User: The target is a prebacteriocin from Lactobacillaceae: MINHGAVKQLLDQLSQAYGDPEVKQSAAAQKMIFASAQELEKSQDCDLVATKLCKEMVLSYWFHQNNFPKALIVLHHQIKSRAIKYDAMAITSMMLTSWF

The starting binder is a nanobody: QVQLVESGGGSVQPGESLRLSCQASGRIFFINSMAWYRQAPGKQRELVARIRDSGSTEYGDSAWGRFTISRDNTRNTVYLQMTSLNVEDTAVYYCNGDFVSVSNDGLAEDYWGRGTQVTVSS

Here is the predicted structure of the unmutated complex.
Amino acid sequence: MINHGAVKQLLDQLSQAYGDPEVKQSAAAQKMIFASAQELEKSQDCDLVATKLCKEMVLSYWFHQNNFPKALIVLHHQIKSRAIKYDAMAITSMMLTSWF
Amino acid sequence: QVQLVESGGGSVQPGESLRLSCQASGRIFFINSMAWYRQAPGKQRELVARIRDSGSTEYGDSAWGRFTISRDNTRNTVYLQMTSLNVEDTAVYYCNGDFVSVSNDGLAEDYWGRGTQVTVSS
């Protein structure tokens, strides 16, 4: 059963981050957020979308630290509980291990 | 499909007030801005007021000091409060929206309503 309230909440969080002035200055950040919104509309799976997005944001942070929008840190904090199967720290560890 | 529907137009006498409403509907991901434009007979369409996602507003010369734009984000609705109306305000008033939809490639698109007639006559 799809939780329409959770989908709307996540879409609103994505939309809010999309409009942040720092995010607007980064085409990569806007593209990442918009792709998540499109996937959420198609799948209606909040946990999967949050997990994928958290992974993308952590990876982006590690490679682009000097200009990482603070609104993405806020977004990550807002959605990380939905990524219960793929903890952001565990995902970060697996990503770093694979990298090396 | 995204739609903009205006309401609140009508006939009034000089000095009276009107409040226009425009409700946006459809699959809208992000609203960059909403605005009111007007076109009087024989004239070019002109900006009356705009409100951006930041809340900042812009007014055309004809509206300065008399008209107020506001927005209700929970309803995707923009309002134009018009006061001290005069005959020169007679026009069709159009709602405009600069929206991002999840059904396109992330490009913002301008959307227009069909307009609502405002007539000021003694």

Where do they meet?

Expert: On a helical face of the target. With each chain numbered sequentially, binder F29 in CDR1 nestles among target L14, S15, Y18, F34 and A37, while binder F30 rests on target Y18, G19 and K24. Binder R27 and D53 form salt bridges with target E41 and K24, respectively. In CDR3, V100 meets target F34, and V102 meets target A37, Q38 and E41. All structures and changes in binding here are predicted, not measured.

User: What does the first trial, F29Y/D105S in the binder, do?

Expert: It ranks far worse than the parent sequence, meaning the best design so far. No reliable complex emerges. Tyrosine adds a hydroxyl in a largely nonpolar pocket, which may be costly, but the CDR3 mutation D105S could also be responsible.

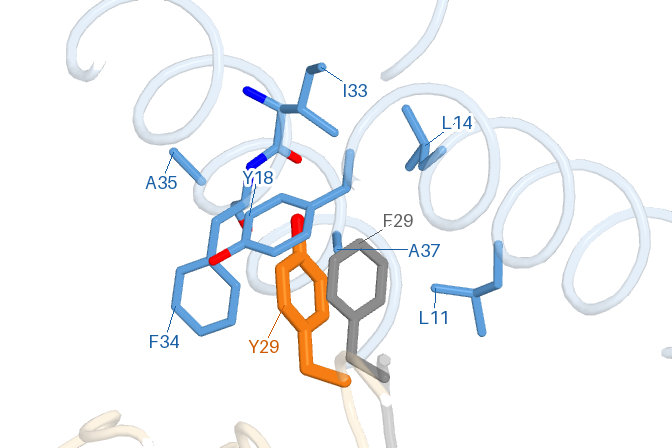
F29Y is overlaid on the parent pose, old side chain gray and new orange, with target residues including L14, Y18 and F34 in blue. In every panel, a dashed line is a polar contact in that particular model; the discussion ignores those that don't recur across predictions.

User: And R27Q/F29W/D53W?

Expert: The calculation strongly disfavors it and cannot place the binder reliably. The charges that pair with target E41 and K24 are gone, and tryptophan may crowd the pocket. These effects cannot be separated.

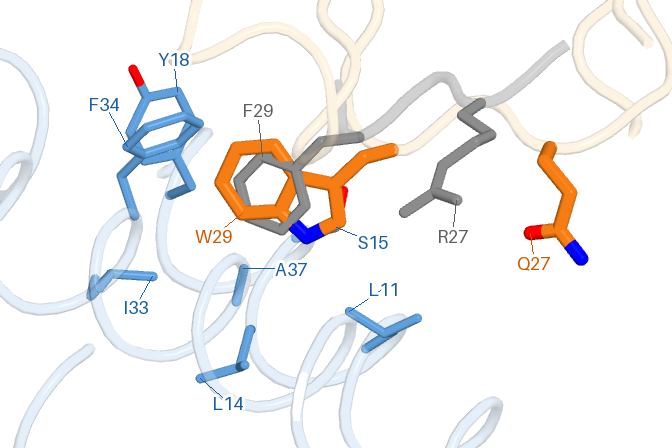
F29W and R27Q appear with target L14, Y18 and F34.

User: How about F29I/V102I/G106K?

Expert: It comes out far behind, with no dependable pose. Branched isoleucine may fit poorly where the flat ring lies against target Y18 and F34, though the CDR3 mutations cloud that inference.

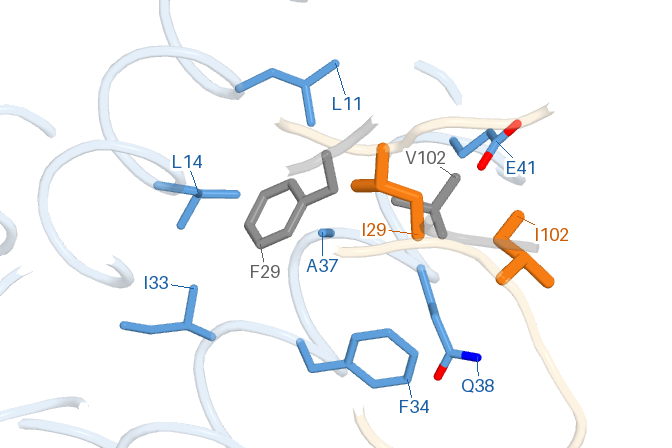
F29I and V102I appear with target F34, A37 and Q38.

User: What does S101L do?

Expert: It ranks better and joins the parent sequence. Serine and leucine both only graze target F34 from this CDR3 position, so the contacts do not explain the gain.

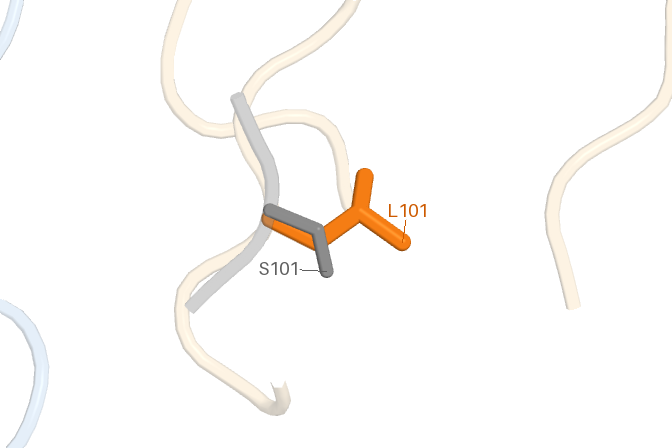
S101L is shown with no target residue near enough to draw.

User: And N104V?

Expert: The prediction is essentially level, so N104 stays. Either residue hydrogen-bonds to target Q38 through its backbone, which may be why the swap matters little.

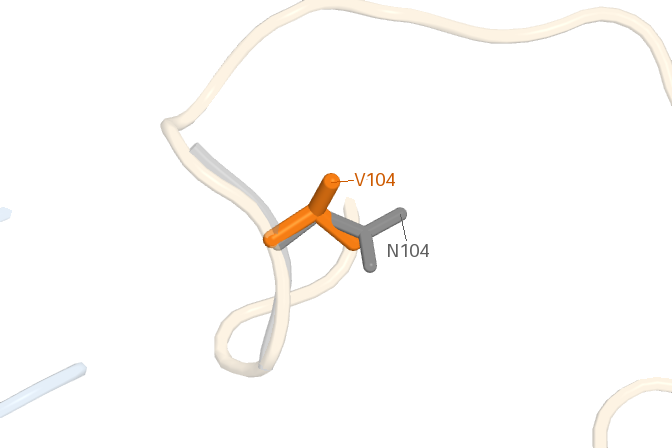
N104V is shown without any target residue in drawing range.

User: What about F30P/L101H?

Expert: This pair ranks far worse and yields no trustworthy structure. Proline removes the ring lying on target Y18 and G19 and could distort CDR1, but L101H may contribute.

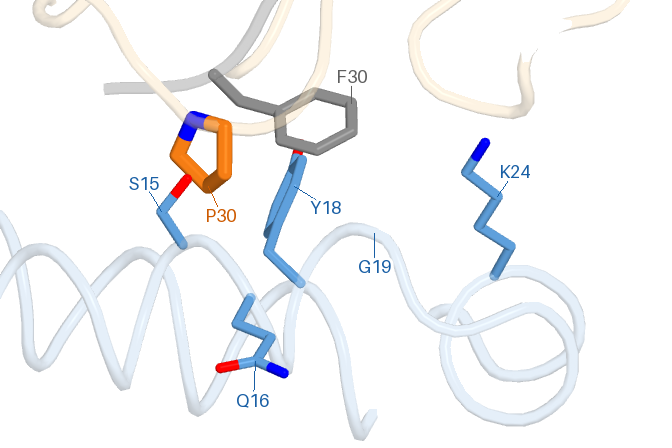
F30P is overlaid on the parent pose near target S15, Y18 and G19.

User: How does F29L/F30W/V102I fare?

Expert: It falls far behind in the prediction, and its placement is uncertain. Changing both neighboring CDR1 rings may spoil the fit around target Y18, although no mutation is isolated.

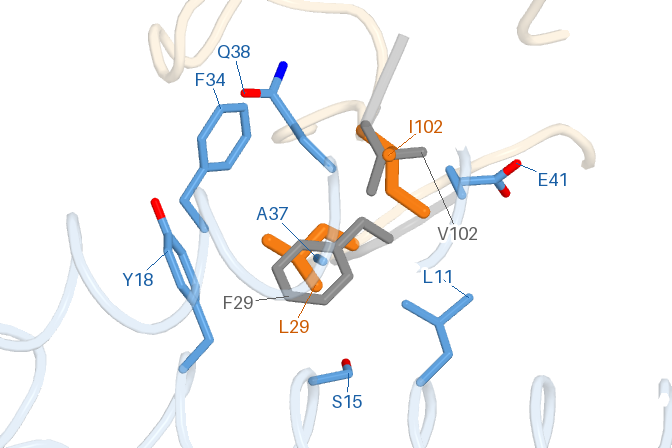
F29L and V102I appear with target Y18, F34 and Q38.

User: And F29I/G106V?

Expert: It is heavily disfavored, with no reliable pose. Losing the F29 ring is again a plausible cause. Valine could also restrict the loop where binder G106 brushes target Y18 and F34.

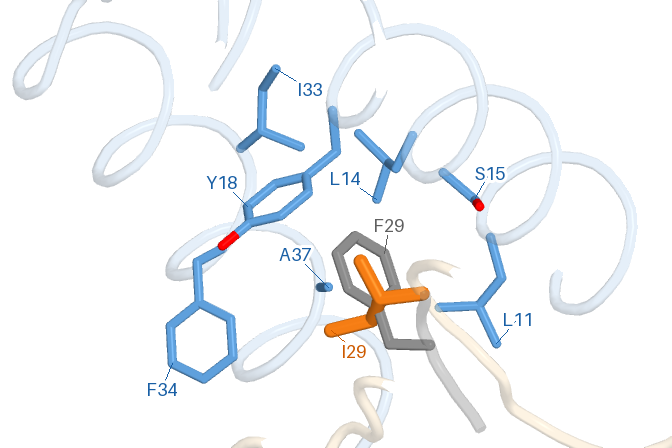
F29I is shown among target L14, Y18 and F34.

User: What happens with F30H/V102I?

Expert: It comes out ahead, and both mutations carry forward. Binder H30 keeps the contact with target Y18 and trades the one with G19 for hydrogen bonds to target S15, including its backbone. Histidine offers a flat ring with polar nitrogens, which may suit this spot. The slightly larger I102 meets target A37, Q38 and E41 as valine does, keeping its backbone hydrogen bond to Q38. Neither mutation can take sole credit.

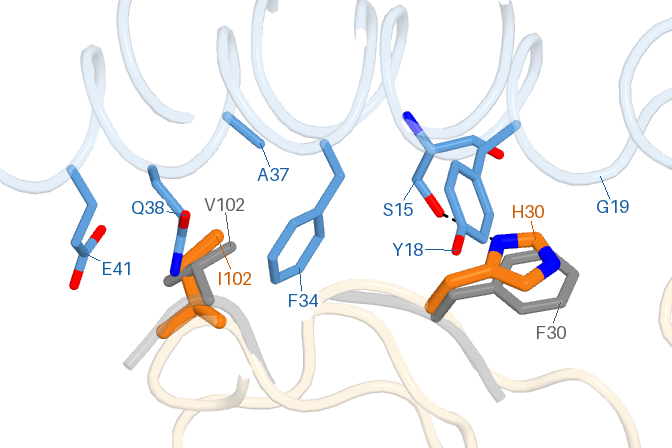
V102I and F30H appear with target S15, Y18, Q38 and E41.

User: And F99I/L101N/G106W?

Expert: The calculation favors it, making it the parent sequence. Binder W106 keeps glycine's backbone hydrogen bond to target Y18 and spreads its large ring over target A27, Q30, K31 and F34. Binder F29 also gains contact with target I33. Before and after, binder position 99 has no lasting contact and 101 only skims target F34. The added tryptophan packing is the likeliest explanation, though it is not tested alone.

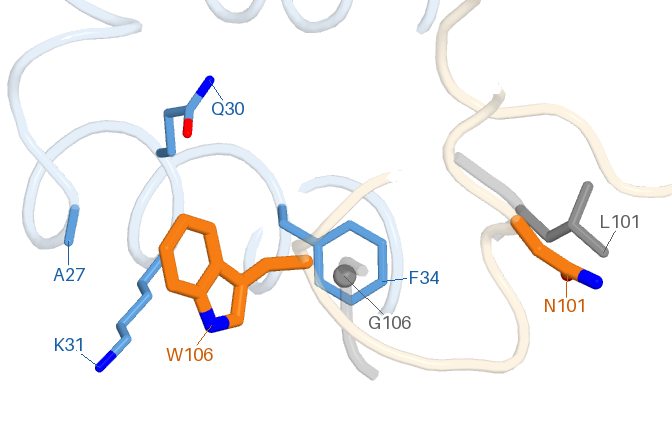
G106W and L101N appear with target A27, Q30, K31 and F34.

User: What does R27Y/F29D do?

Expert: It ranks far worse, without a credible complex. Tyrosine cannot keep the salt bridge to target E41, and aspartate brings a charge to a nonpolar pocket. Either could hurt.

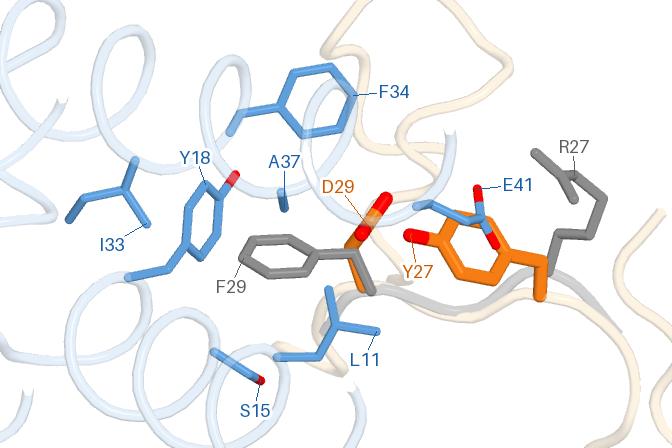
F29D and R27Y are overlaid on the parent pose near target Y18, F34 and E41.

User: How about N101T/D105E/L107I?

Expert: It comes out far behind, and the binder's position is unresolved. In the parent sequence, N101 and D105 only graze target F34, and L107 target Y18, so the contacts do not explain why such mild substitutions cost so much.

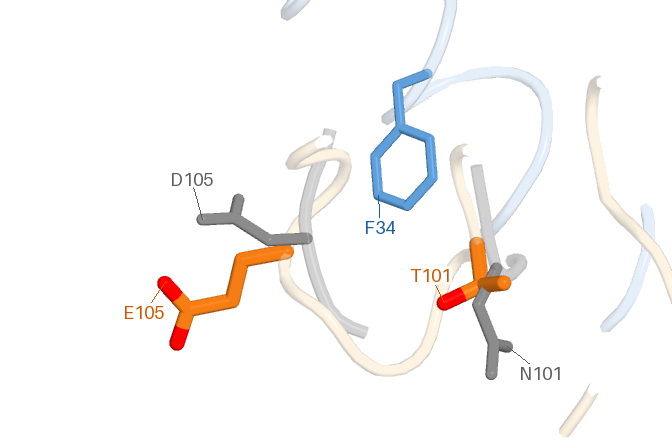
D105E and N101T are overlaid on the parent pose beside target F34.

User: And N32I/D53N/N101Q?

Expert: The calculation strongly disfavors it. Neutral N53 in CDR2 loses the salt bridge to target K24, and binder I32 loses asparagine's faint contact with target Y18 and K24. Binder position 101 still skims target F34. The lost charge pair is a reasonable suspect, but is not isolated.

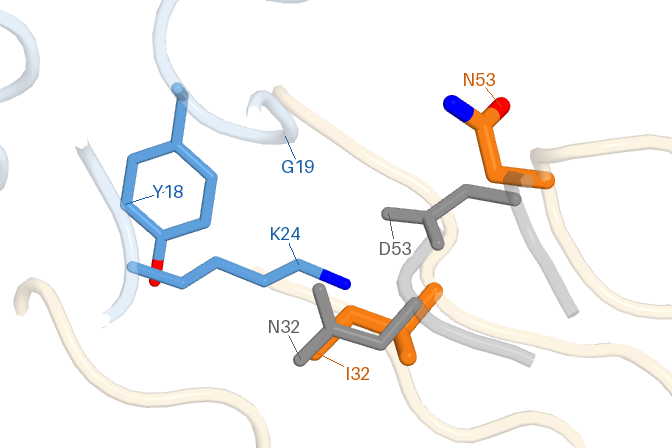
D53N and N32I appear with target Y18, G19 and K24.

User: What about F29W/H30T/S103N?

Expert: It ranks far worse and gives no dependable pose. Tryptophan may overfill the pocket, and threonine may not reproduce histidine's hydrogen bonds to target S15. Binder S103 only brushes target Q38, and its share is unknown.

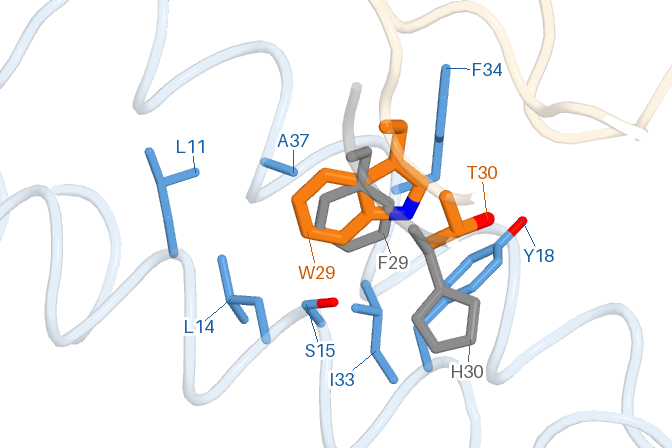
F29W and H30T appear with target S15, Y18 and F34.

User: What does D105M do?

Expert: This single mutation falls far behind, leaving no reliable complex. Binder D105 hardly reaches target F34, so its contacts offer no explanation.

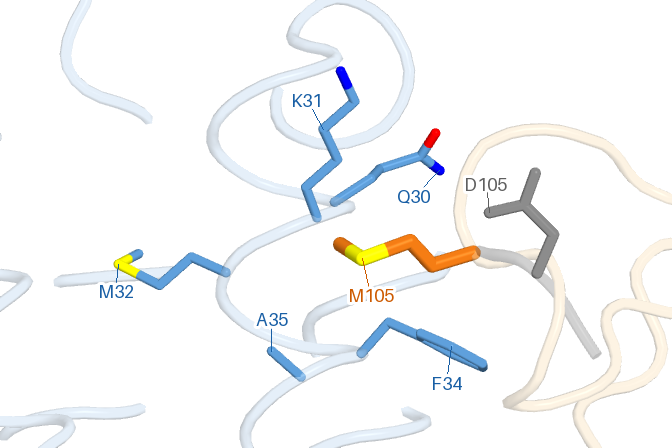
D105M is overlaid on the parent pose near target K31, F34 and A35.

User: And F29L/V100L/W106G?

Expert: It is strongly disfavored. Binder G106 gives up tryptophan's packing and the backbone hydrogen bond to target Y18. Binder L29 loses target L14, Y18 and I33, and binder I102 loses target A37, while L100 keeps valine's partners, target Y18 and F34. The sparser interface probably accounts for the drop.

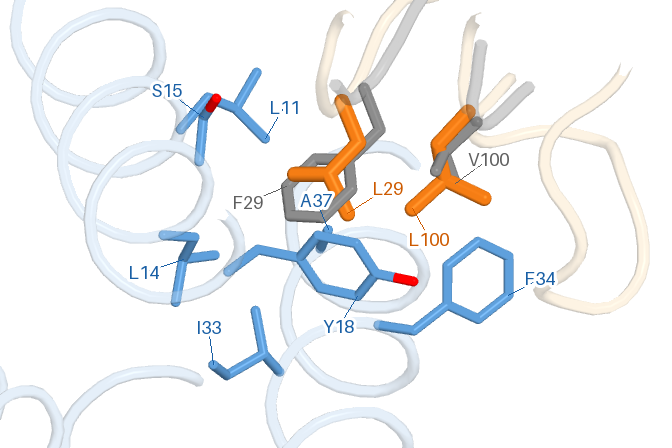
F29L and V100L appear with target S15, Y18, F34 and A37.

User: How does D105L fare?

Expert: It ranks far worse, with no trustworthy pose. Every trial replacing binder D105 fares similarly, even the combination with glutamate. Aspartate may help shape CDR3, but that is an inference.

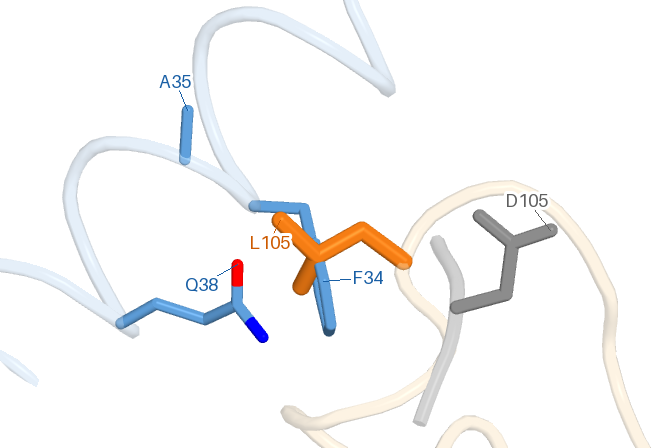
D105L is overlaid on the parent pose near target F34, A35 and Q38.

User: And F29L alone?

Expert: It comes out behind, though less steeply than the combinations containing it. Leucine keeps most of phenylalanine's contacts and the backbone hydrogen bond to target S15, but loses target I33, while binder H30 picks up target G19. The smaller side chain probably fills the pocket less completely.

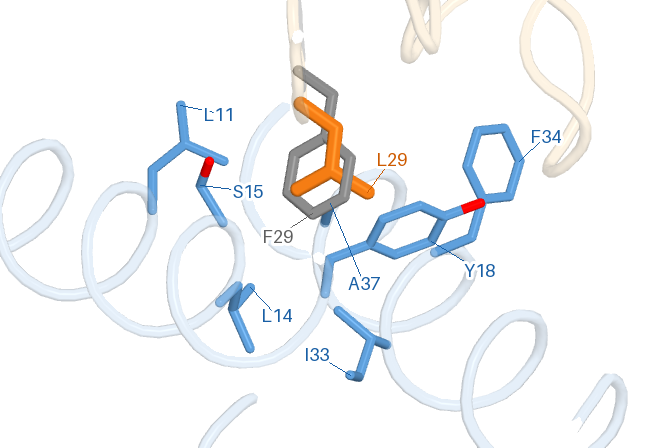
F29L is shown among target L14, Y18, I33 and F34.

User: Which design is best overall?

Expert: The one carrying F30H/F99I/S101N/V102I/G106W, which ranks far better than the start and has a confidently predicted interface: QVQLVESGGGSVQPGESLRLSCQASGRIFHINSMAWYRQAPGKQRELVARIRDSGSTEYGDSAWGRFTISRDNTRNTVYLQMTSLNVEDTAVYYCNGDIVNISNDWLAEDYWGRGTQVTVSS

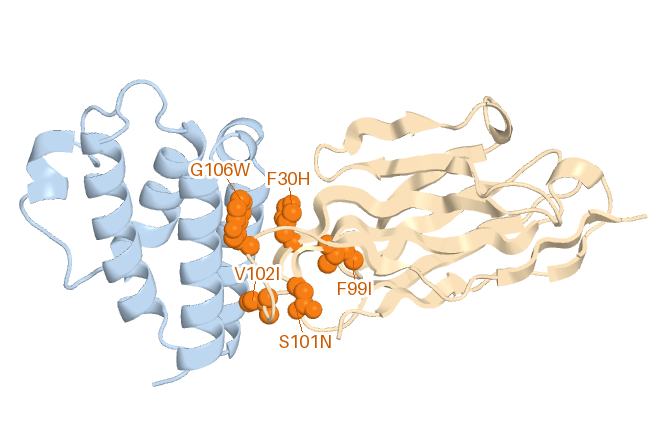
The whole complex shows the target in pale blue and the binder in pale orange, with side chains that differ from the start as orange spheres.

User: What does this target want from a binder?

Expert: The predictions favor a nonpolar core around target Y18 and F34, with phenylalanine at binder position 29 and valine at 100. They also favor a hydrogen-bonding histidine at 30 beside target S15, isoleucine at 102 against target A37, Q38 and E41, and a broad tryptophan ring at 106 over target A27, Q30, K31 and F34, though these gains all come from combined mutations. The favored designs keep positive R27 opposite target E41 and negative D53 opposite target K24.

The calculation disfavors every tested replacement of binder F29, whether smaller, larger or more polar, although only leucine is tried alone. It also disfavors the combinations that remove a salt bridge, and replacements of binder D105, which appears to matter despite having little contact with the target.